Engineer: The target is a bacterial acyl-CoA thioesterase: MKDLKQFPVIFTIPVQWGEMDSFGHVNNVAYFRWCETARVEYLERIGLSASNGPKGLGPIVARIECNYRKPITYPDTVHVGAKVTRIGNSSFEMEHAIYTDALGLVADASSTLVVVDYGAGRSMPVPEAVRSAIRDLEKRDL

The starting design is a 68-residue minibinder: RFEFPASADDRDRLRRAAARLNRRIVDPDDVEVTFERLPDGTLRVVVEFNPAMLAALDRAAAADYYDD

Folding the sequences together gives this model.
Amino acid sequence: MKDLKQFPVIFTIPVQWGEMDSFGHVNNVAYFRWCETARVEYLERIGLSASNGPKGLGPIVARIECNYRKPITYPDTVHVGAKVTRIGNSSFEMEHAIYTDALGLVADASSTLVVVDYGAGRSMPVPEAVRSAIRDLEKRDL
Amino acid sequence: RFEFPASADDRDRLRRAAARLNRRIVDPDDVEVTFERLPDGTLRVVVEFNPAMLAALDRAAAADYYDD
Repeated sequence: MKDLKQFPVIFTIPVQWGEMDSFGHVNNVAYFRWCETARVEYLERIGLSASNGPKGLGPIVARIECNYRKPITYPDTVHVGAKVTRIGNSSFEMEHAIYTDALGLVADASSTLVVVDYGAGRSMPVPEAVRSAIRDLEKRDL
Repeated sequence: RFEFPASADDRDRLRRAAARLNRRIVDPDDVEVTFERLPDGTLRVVVEFNPAMLAALDRAAAADYYDD
């Protein structure tokens, strides 16, 4: 799984039997929730999650694109990478890739997150501490 | 010959899952889900939050999102 090396955050979970639907494959919603978990782990590493970020401040997900490429069946083990690819003024973009031990790459996704001050009811620039944390985690000039 | 499901029920499940991503948004009606089947069999799913809601929260971020 050499493509996993590009992701500073990787979430790993075994496929649960109950995630399979009547079509005999893991339902699309499971892929979505796996990406959610990897994204939250990334946000925790950069100090922007609900659990460790500044009070009243947090990202809003504005858009997600997910490309479902291969169906998954139980049993298998899932690995979801998360990285930031671009930092804008009030937003940043993330990419995810979903791999399984049995199938390799099964899906990929991207998301756009906007930093919001909930008390003021408006977006704000990505805080410098968050920008620095992203650069340190990605080890790239973003 | 598998096709990823893209029914109305699947759209509703994805709307509900997406609504939970944003701390202040719990209404699936604020979430738009679009399906596209690609020639290679990939199902592309795009989830977007209500543009009017985003515009009310952040005009600068809305500009970033809808970059001209």

Where does it sit?

Analyst: Its second strand pairs with the target's strand from Ala62 to Tyr68. Its first helix lies against target Val29, Phe32 and Glu36, and its N-terminal loop reaches target His25 and Pro71. All structures and binding effects here are computed, not measured.

Engineer: Is A17V+A61V harmful or helpful?

Analyst: Neither, by prediction. In the first helix, Val17 trades target Phe32 for Val29 and Arg33, while in the second, Val61 reaches target Tyr118. Other contacts come and go, and the starting design stays.

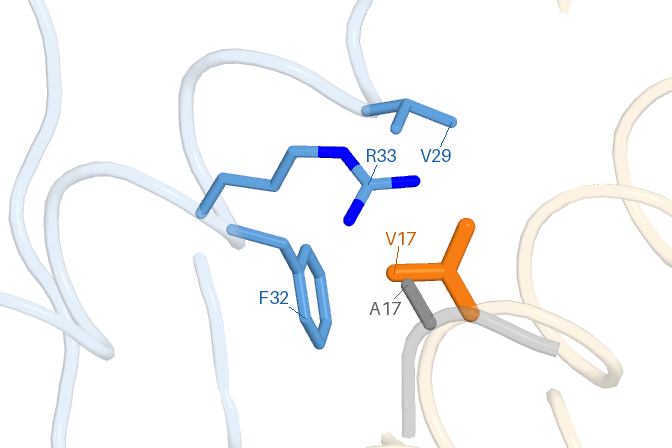
A17V beside target Val29, Phe32 and Arg33, with the old side chain gray, the new one orange and target residues blue. Each close-up shows one of several predicted models, with close polar atoms joined by dashes; only those that persist from model to model count as bonds in the text.

Engineer: Does R23I+R24L improve binding, or is it a liability?

Analyst: Neither; it's predicted to be neutral. Both loop residues now touch target Tyr118, and Leu24 adds target Ile60, but this extra hydrophobic contact brings no evident gain.

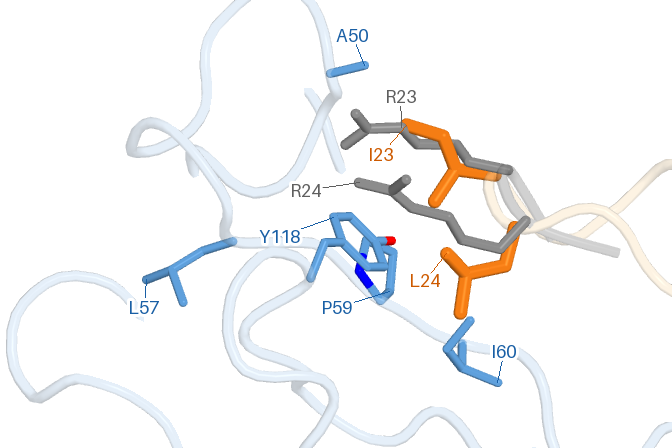
R23I+R24L near target Pro59, Ile60 and Tyr118.

Engineer: If the binder carried R13H+L43W, would binding get stronger?

Analyst: No, it's predicted to weaken. His13 only grazes target Val29, which arginine lay against. Trp43 keeps the backbone hydrogen bond to target Tyr68, but binder Phe4 loses target Arg69, Lys70 and Pro71. The bulky tryptophan may displace that loop.

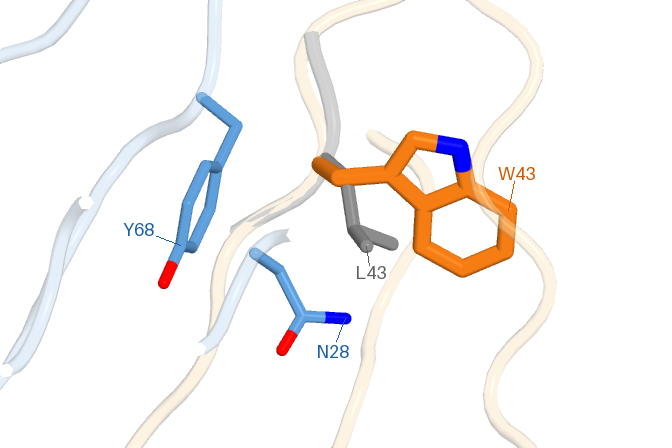
L43W beside target Asn28 and Tyr68.

Engineer: Is V45P+Y65E harmful or helpful?

Analyst: Very harmful, apparently: the prediction finds no reliable bound arrangement. Val45 made a backbone hydrogen bond with target Cys66, and proline, lacking an amide hydrogen, probably disrupts the strand pairing. Replacing Tyr65, which touched target Ala62, may contribute.

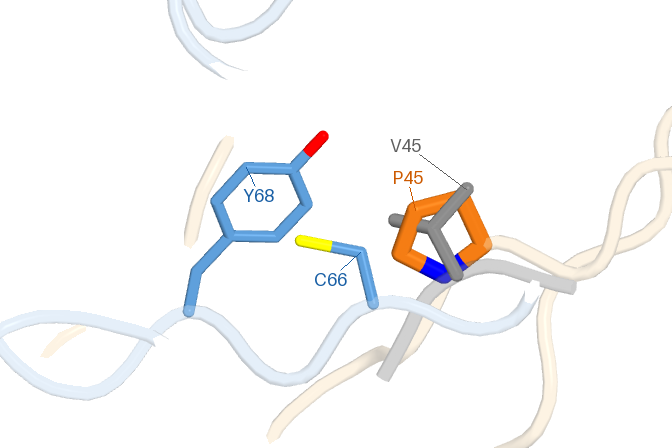
V45P beside target Cys66 and Tyr68.

Engineer: Does F2N+N22K improve binding, or is it a liability?

Analyst: It's a large predicted liability. Asn2 hardly reaches target His25 and Pro71, where the phenyl ring rested. At the first helix's end, Lys22 still hydrogen-bonds to the target's Val61 backbone but loses packing against that residue. Either loss could matter.

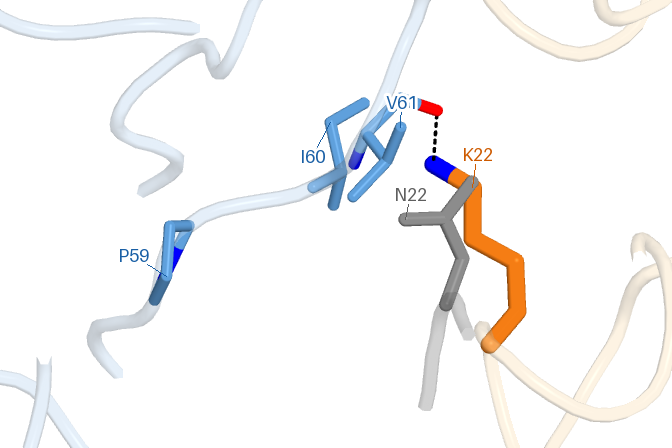
N22K beside target Pro59, Ile60 and Val61.

Engineer: With I25Q+F49L, would binding get stronger?

Analyst: Yes, it's predicted to strengthen. Loop residue Gln25 meets target Ile60 and Tyr118, where isoleucine had no steady contact. Leu49 gives up target Val61 but keeps its backbone bond to target Ala62, and binder Val47 gains target Phe32. The credit can't be divided, and both mutations carry forward as the best design so far.

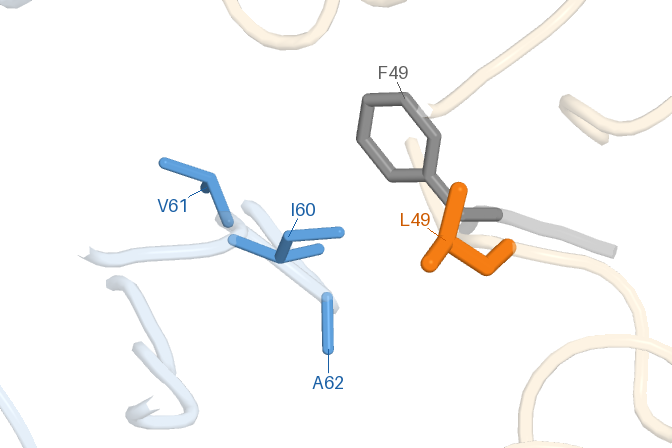
F49L beside target Ile60, Val61 and Ala62.

Engineer: Is N22I+Q25I harmful or helpful?

Analyst: Very harmful, by prediction. Both isoleucines keep the same target neighbours, but Ile22 cannot make asparagine's side-chain hydrogen bond to the target's Val61 backbone. That is the likelier cause, although position 25 changes too.

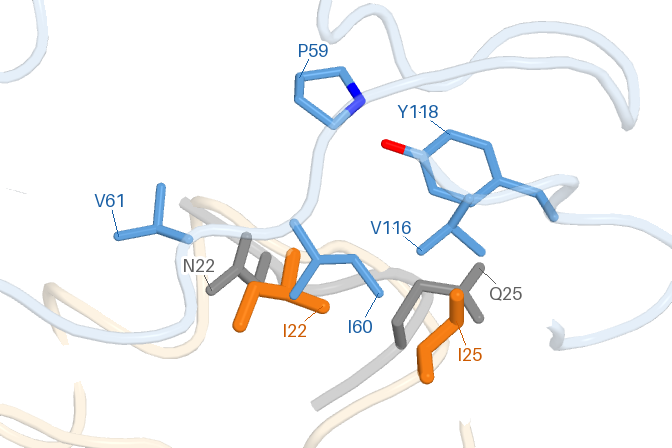
N22I+Q25I near target Ile60, Val61 and Tyr118.

Engineer: Does F4I+L57M improve binding, or is it a liability?

Analyst: It's a predicted liability. Ile4 holds target Tyr68, Lys70 and Pro71 but loses Arg69, suggesting it fills the space less well than a ring. Residue 57 stays marginal, and binder Asp10's new hydrogen bonds to target Asn27 and Asn28 don't compensate.

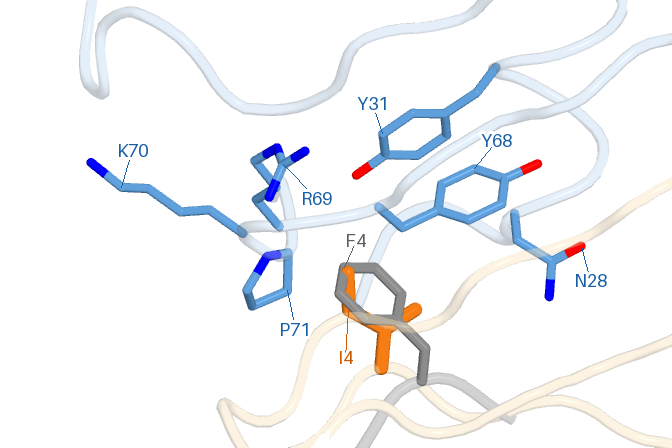
F4I among target Tyr68, Arg69, Lys70 and Pro71.

Engineer: If the binder carried R13E+V46I, would binding get stronger?

Analyst: No, it's expected to stay about the same. Glu13 still touches target Val29 despite the reversed charge, and Ile46 lies against target Arg63 and Glu65 as valine did.

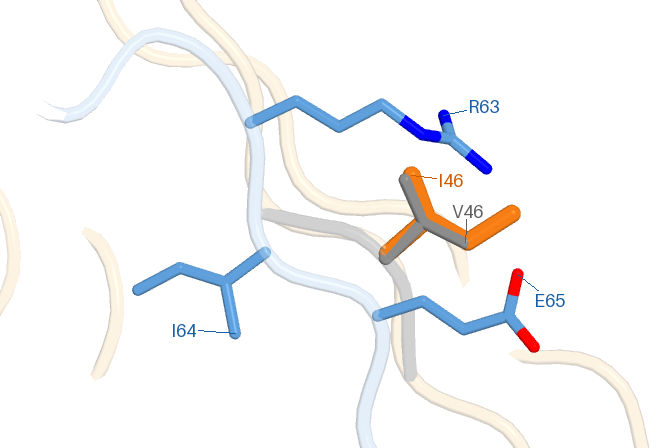
V46I beside target Arg63, Ile64 and Glu65.

Engineer: Is A18L+T42S harmful or helpful?

Analyst: Helpful, the prediction says. Ala18 only brushed target Phe32, whereas Leu18 reaches target Val61 and Ile64, plausibly filling a hydrophobic gap. On the strand, Ser42 touches target Arg69 instead of Asn67. Neither is tested alone, and both join the best design so far.

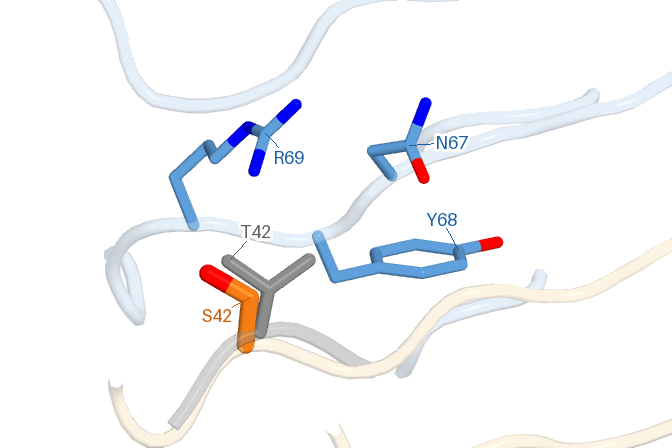
T42S beside target Asn67, Tyr68 and Arg69.

Engineer: Does D10E+L21E improve binding, or is it a liability?

Analyst: Neither; it's modelled as neutral. Glu10 hydrogen-bonds to target Asn27 but nears target Asp21. Binder Glu21 gains a salt bridge with target Arg39 but sits by target Glu36, as leucine did. Attraction and repulsion may cancel.

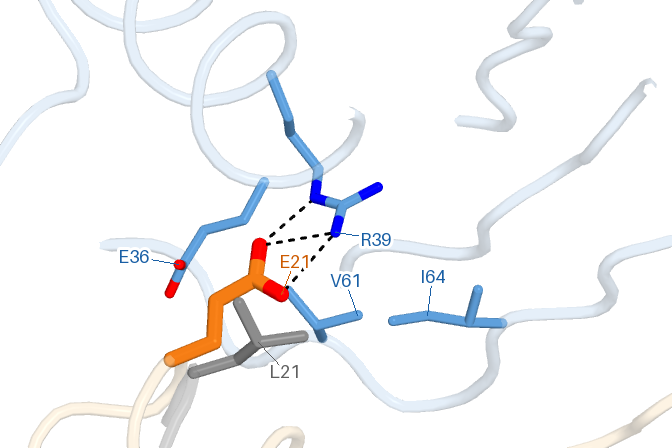
L21E near target Glu36, Arg39 and Val61.

Engineer: With F2Y+Q25L, would binding get stronger?

Analyst: No, predicted binding hardly moves. Tyr2 keeps an aromatic ring against target His25 and Pro71, and Leu25 takes over glutamine's contact with target Ile60.

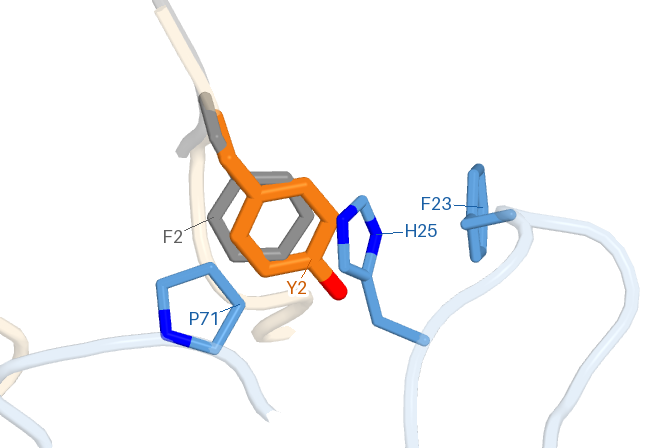
F2Y near target Phe23, His25 and Pro71.

Engineer: Is P5V+R44K harmful or helpful?

Analyst: Harmful, by prediction, though the contacts don't explain it. Val5 retains the backbone bond to target Asn28, and Lys44 still touches target Glu65 and Asn67. Losing proline might loosen the binder's loop.

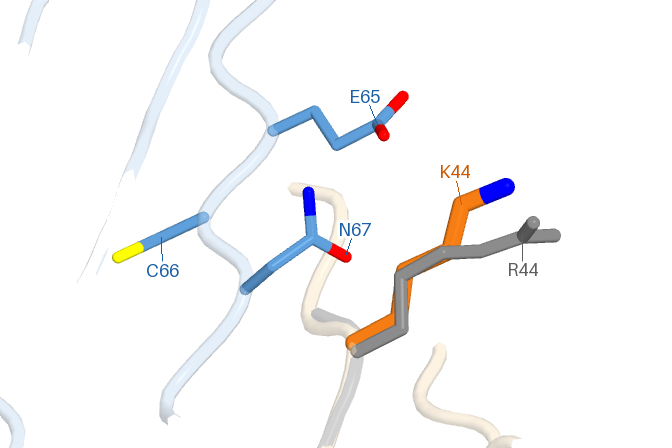
R44K beside target Glu65, Cys66 and Asn67.

Engineer: Does R13K+L21F improve binding, or is it a liability?

Analyst: Neither, in the prediction. Lys13 stays on target Val29. Phe21 extends beyond target Glu36 to Arg39, Val40 and Val61, so there seems to be room for a ring, without any clear reward.

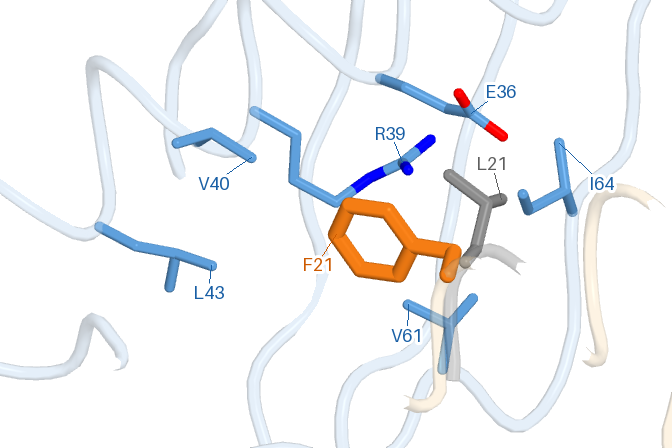
L21F among target Glu36, Arg39, Val40 and Val61.

Engineer: If the binder carried F4L+L57K, would binding get stronger?

Analyst: No, it's expected to weaken. Neither new residue holds a steady contact. Leu57 was peripheral, so losing Phe4's hold on target Tyr68 through Pro71 probably matters more.

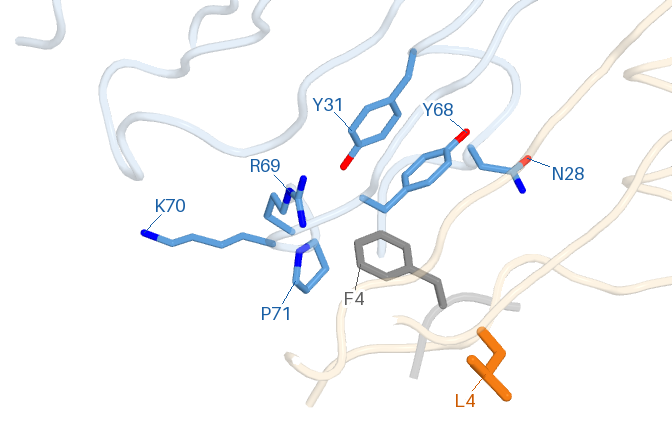
F4L near target Tyr68, Arg69, Lys70 and Pro71.

Engineer: Is F4M+L49F harmful or helpful?

Analyst: Very harmful, as modelled. Met4 makes no lasting contact, binder Phe2 shifts toward target Tyr68, and binder Pro5 loses its bond to target Asn28. The restored Phe49 adds target Val61 and Ile64, though it might crowd binder Leu18, which touches both.

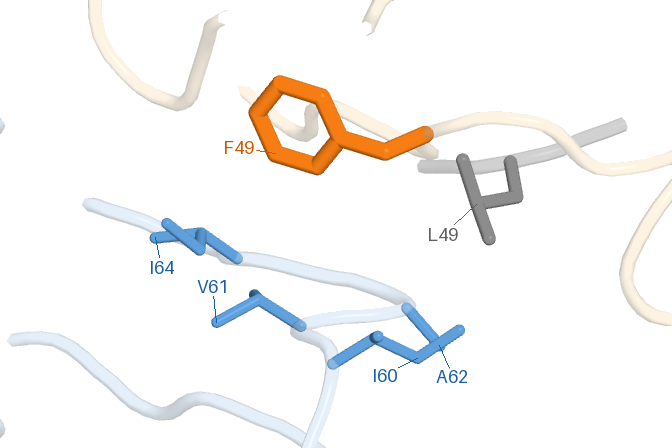
L49F beside target Val61, Ala62 and Ile64.

Engineer: Does F4I+E48Y improve binding, or is it a liability?

Analyst: It's a severe predicted liability. The binder shifts position, Ile4 loses the contacts phenylalanine had, and Tyr48 touches target Arg63 without glutamate's salt bridge. The earlier F4I variant suffered less, hinting that the bridge matters, although the background and accompanying mutation differ.

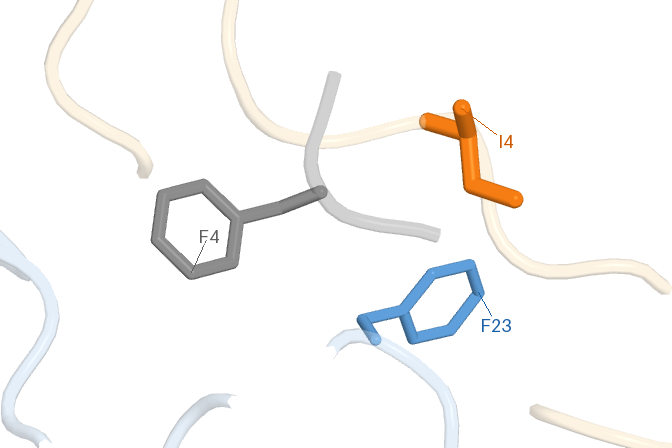
F4I near target Phe23, with the old binder laid onto the new pose.

Engineer: Which design comes out best?

Analyst: The one with A18L+I25Q+T42S+F49L, which has a confidently modelled interface and is predicted to bind better than the start: RFEFPASADDRDRLRRALARLNRRQVDPDDVEVTFERLPDGSLRVVVELNPAMLAALDRAAAADYYDD

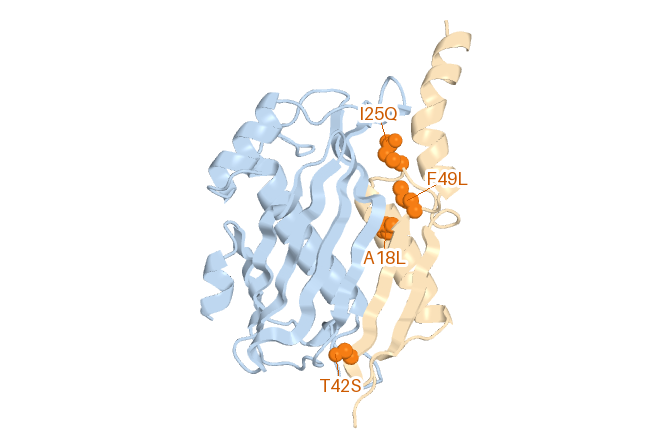
The final complex, with the target pale blue, the binder pale orange and side chains differing from the start as orange spheres.

Engineer: What does this target want from a binder?

Analyst: Mutations came in pairs, so individual roles are inferred. The predictions favor an unbroken strand, with binder residues 43, 45, 47 and 49 bonding to the target's backbone, and Glu48 facing target Arg63. They favor an aromatic ring at binder position 2, Phe4 against target Tyr68 through Pro71, and Asn22 bonding to the target's Val61 backbone. Leu18 against target Val61 and Ile64 belongs to the favored set, along with Gln25, Ser42 and Leu49.

Binder positions 21, 23 and 24 look tolerant, and extra contacts there bring no predicted gain. The predictions argue against proline within the pairing strand, aliphatic replacements for Phe4, and lysine or isoleucine at 22. More tentatively, they discourage R13H+L43W and P5V+R44K, where either mutation could be responsible.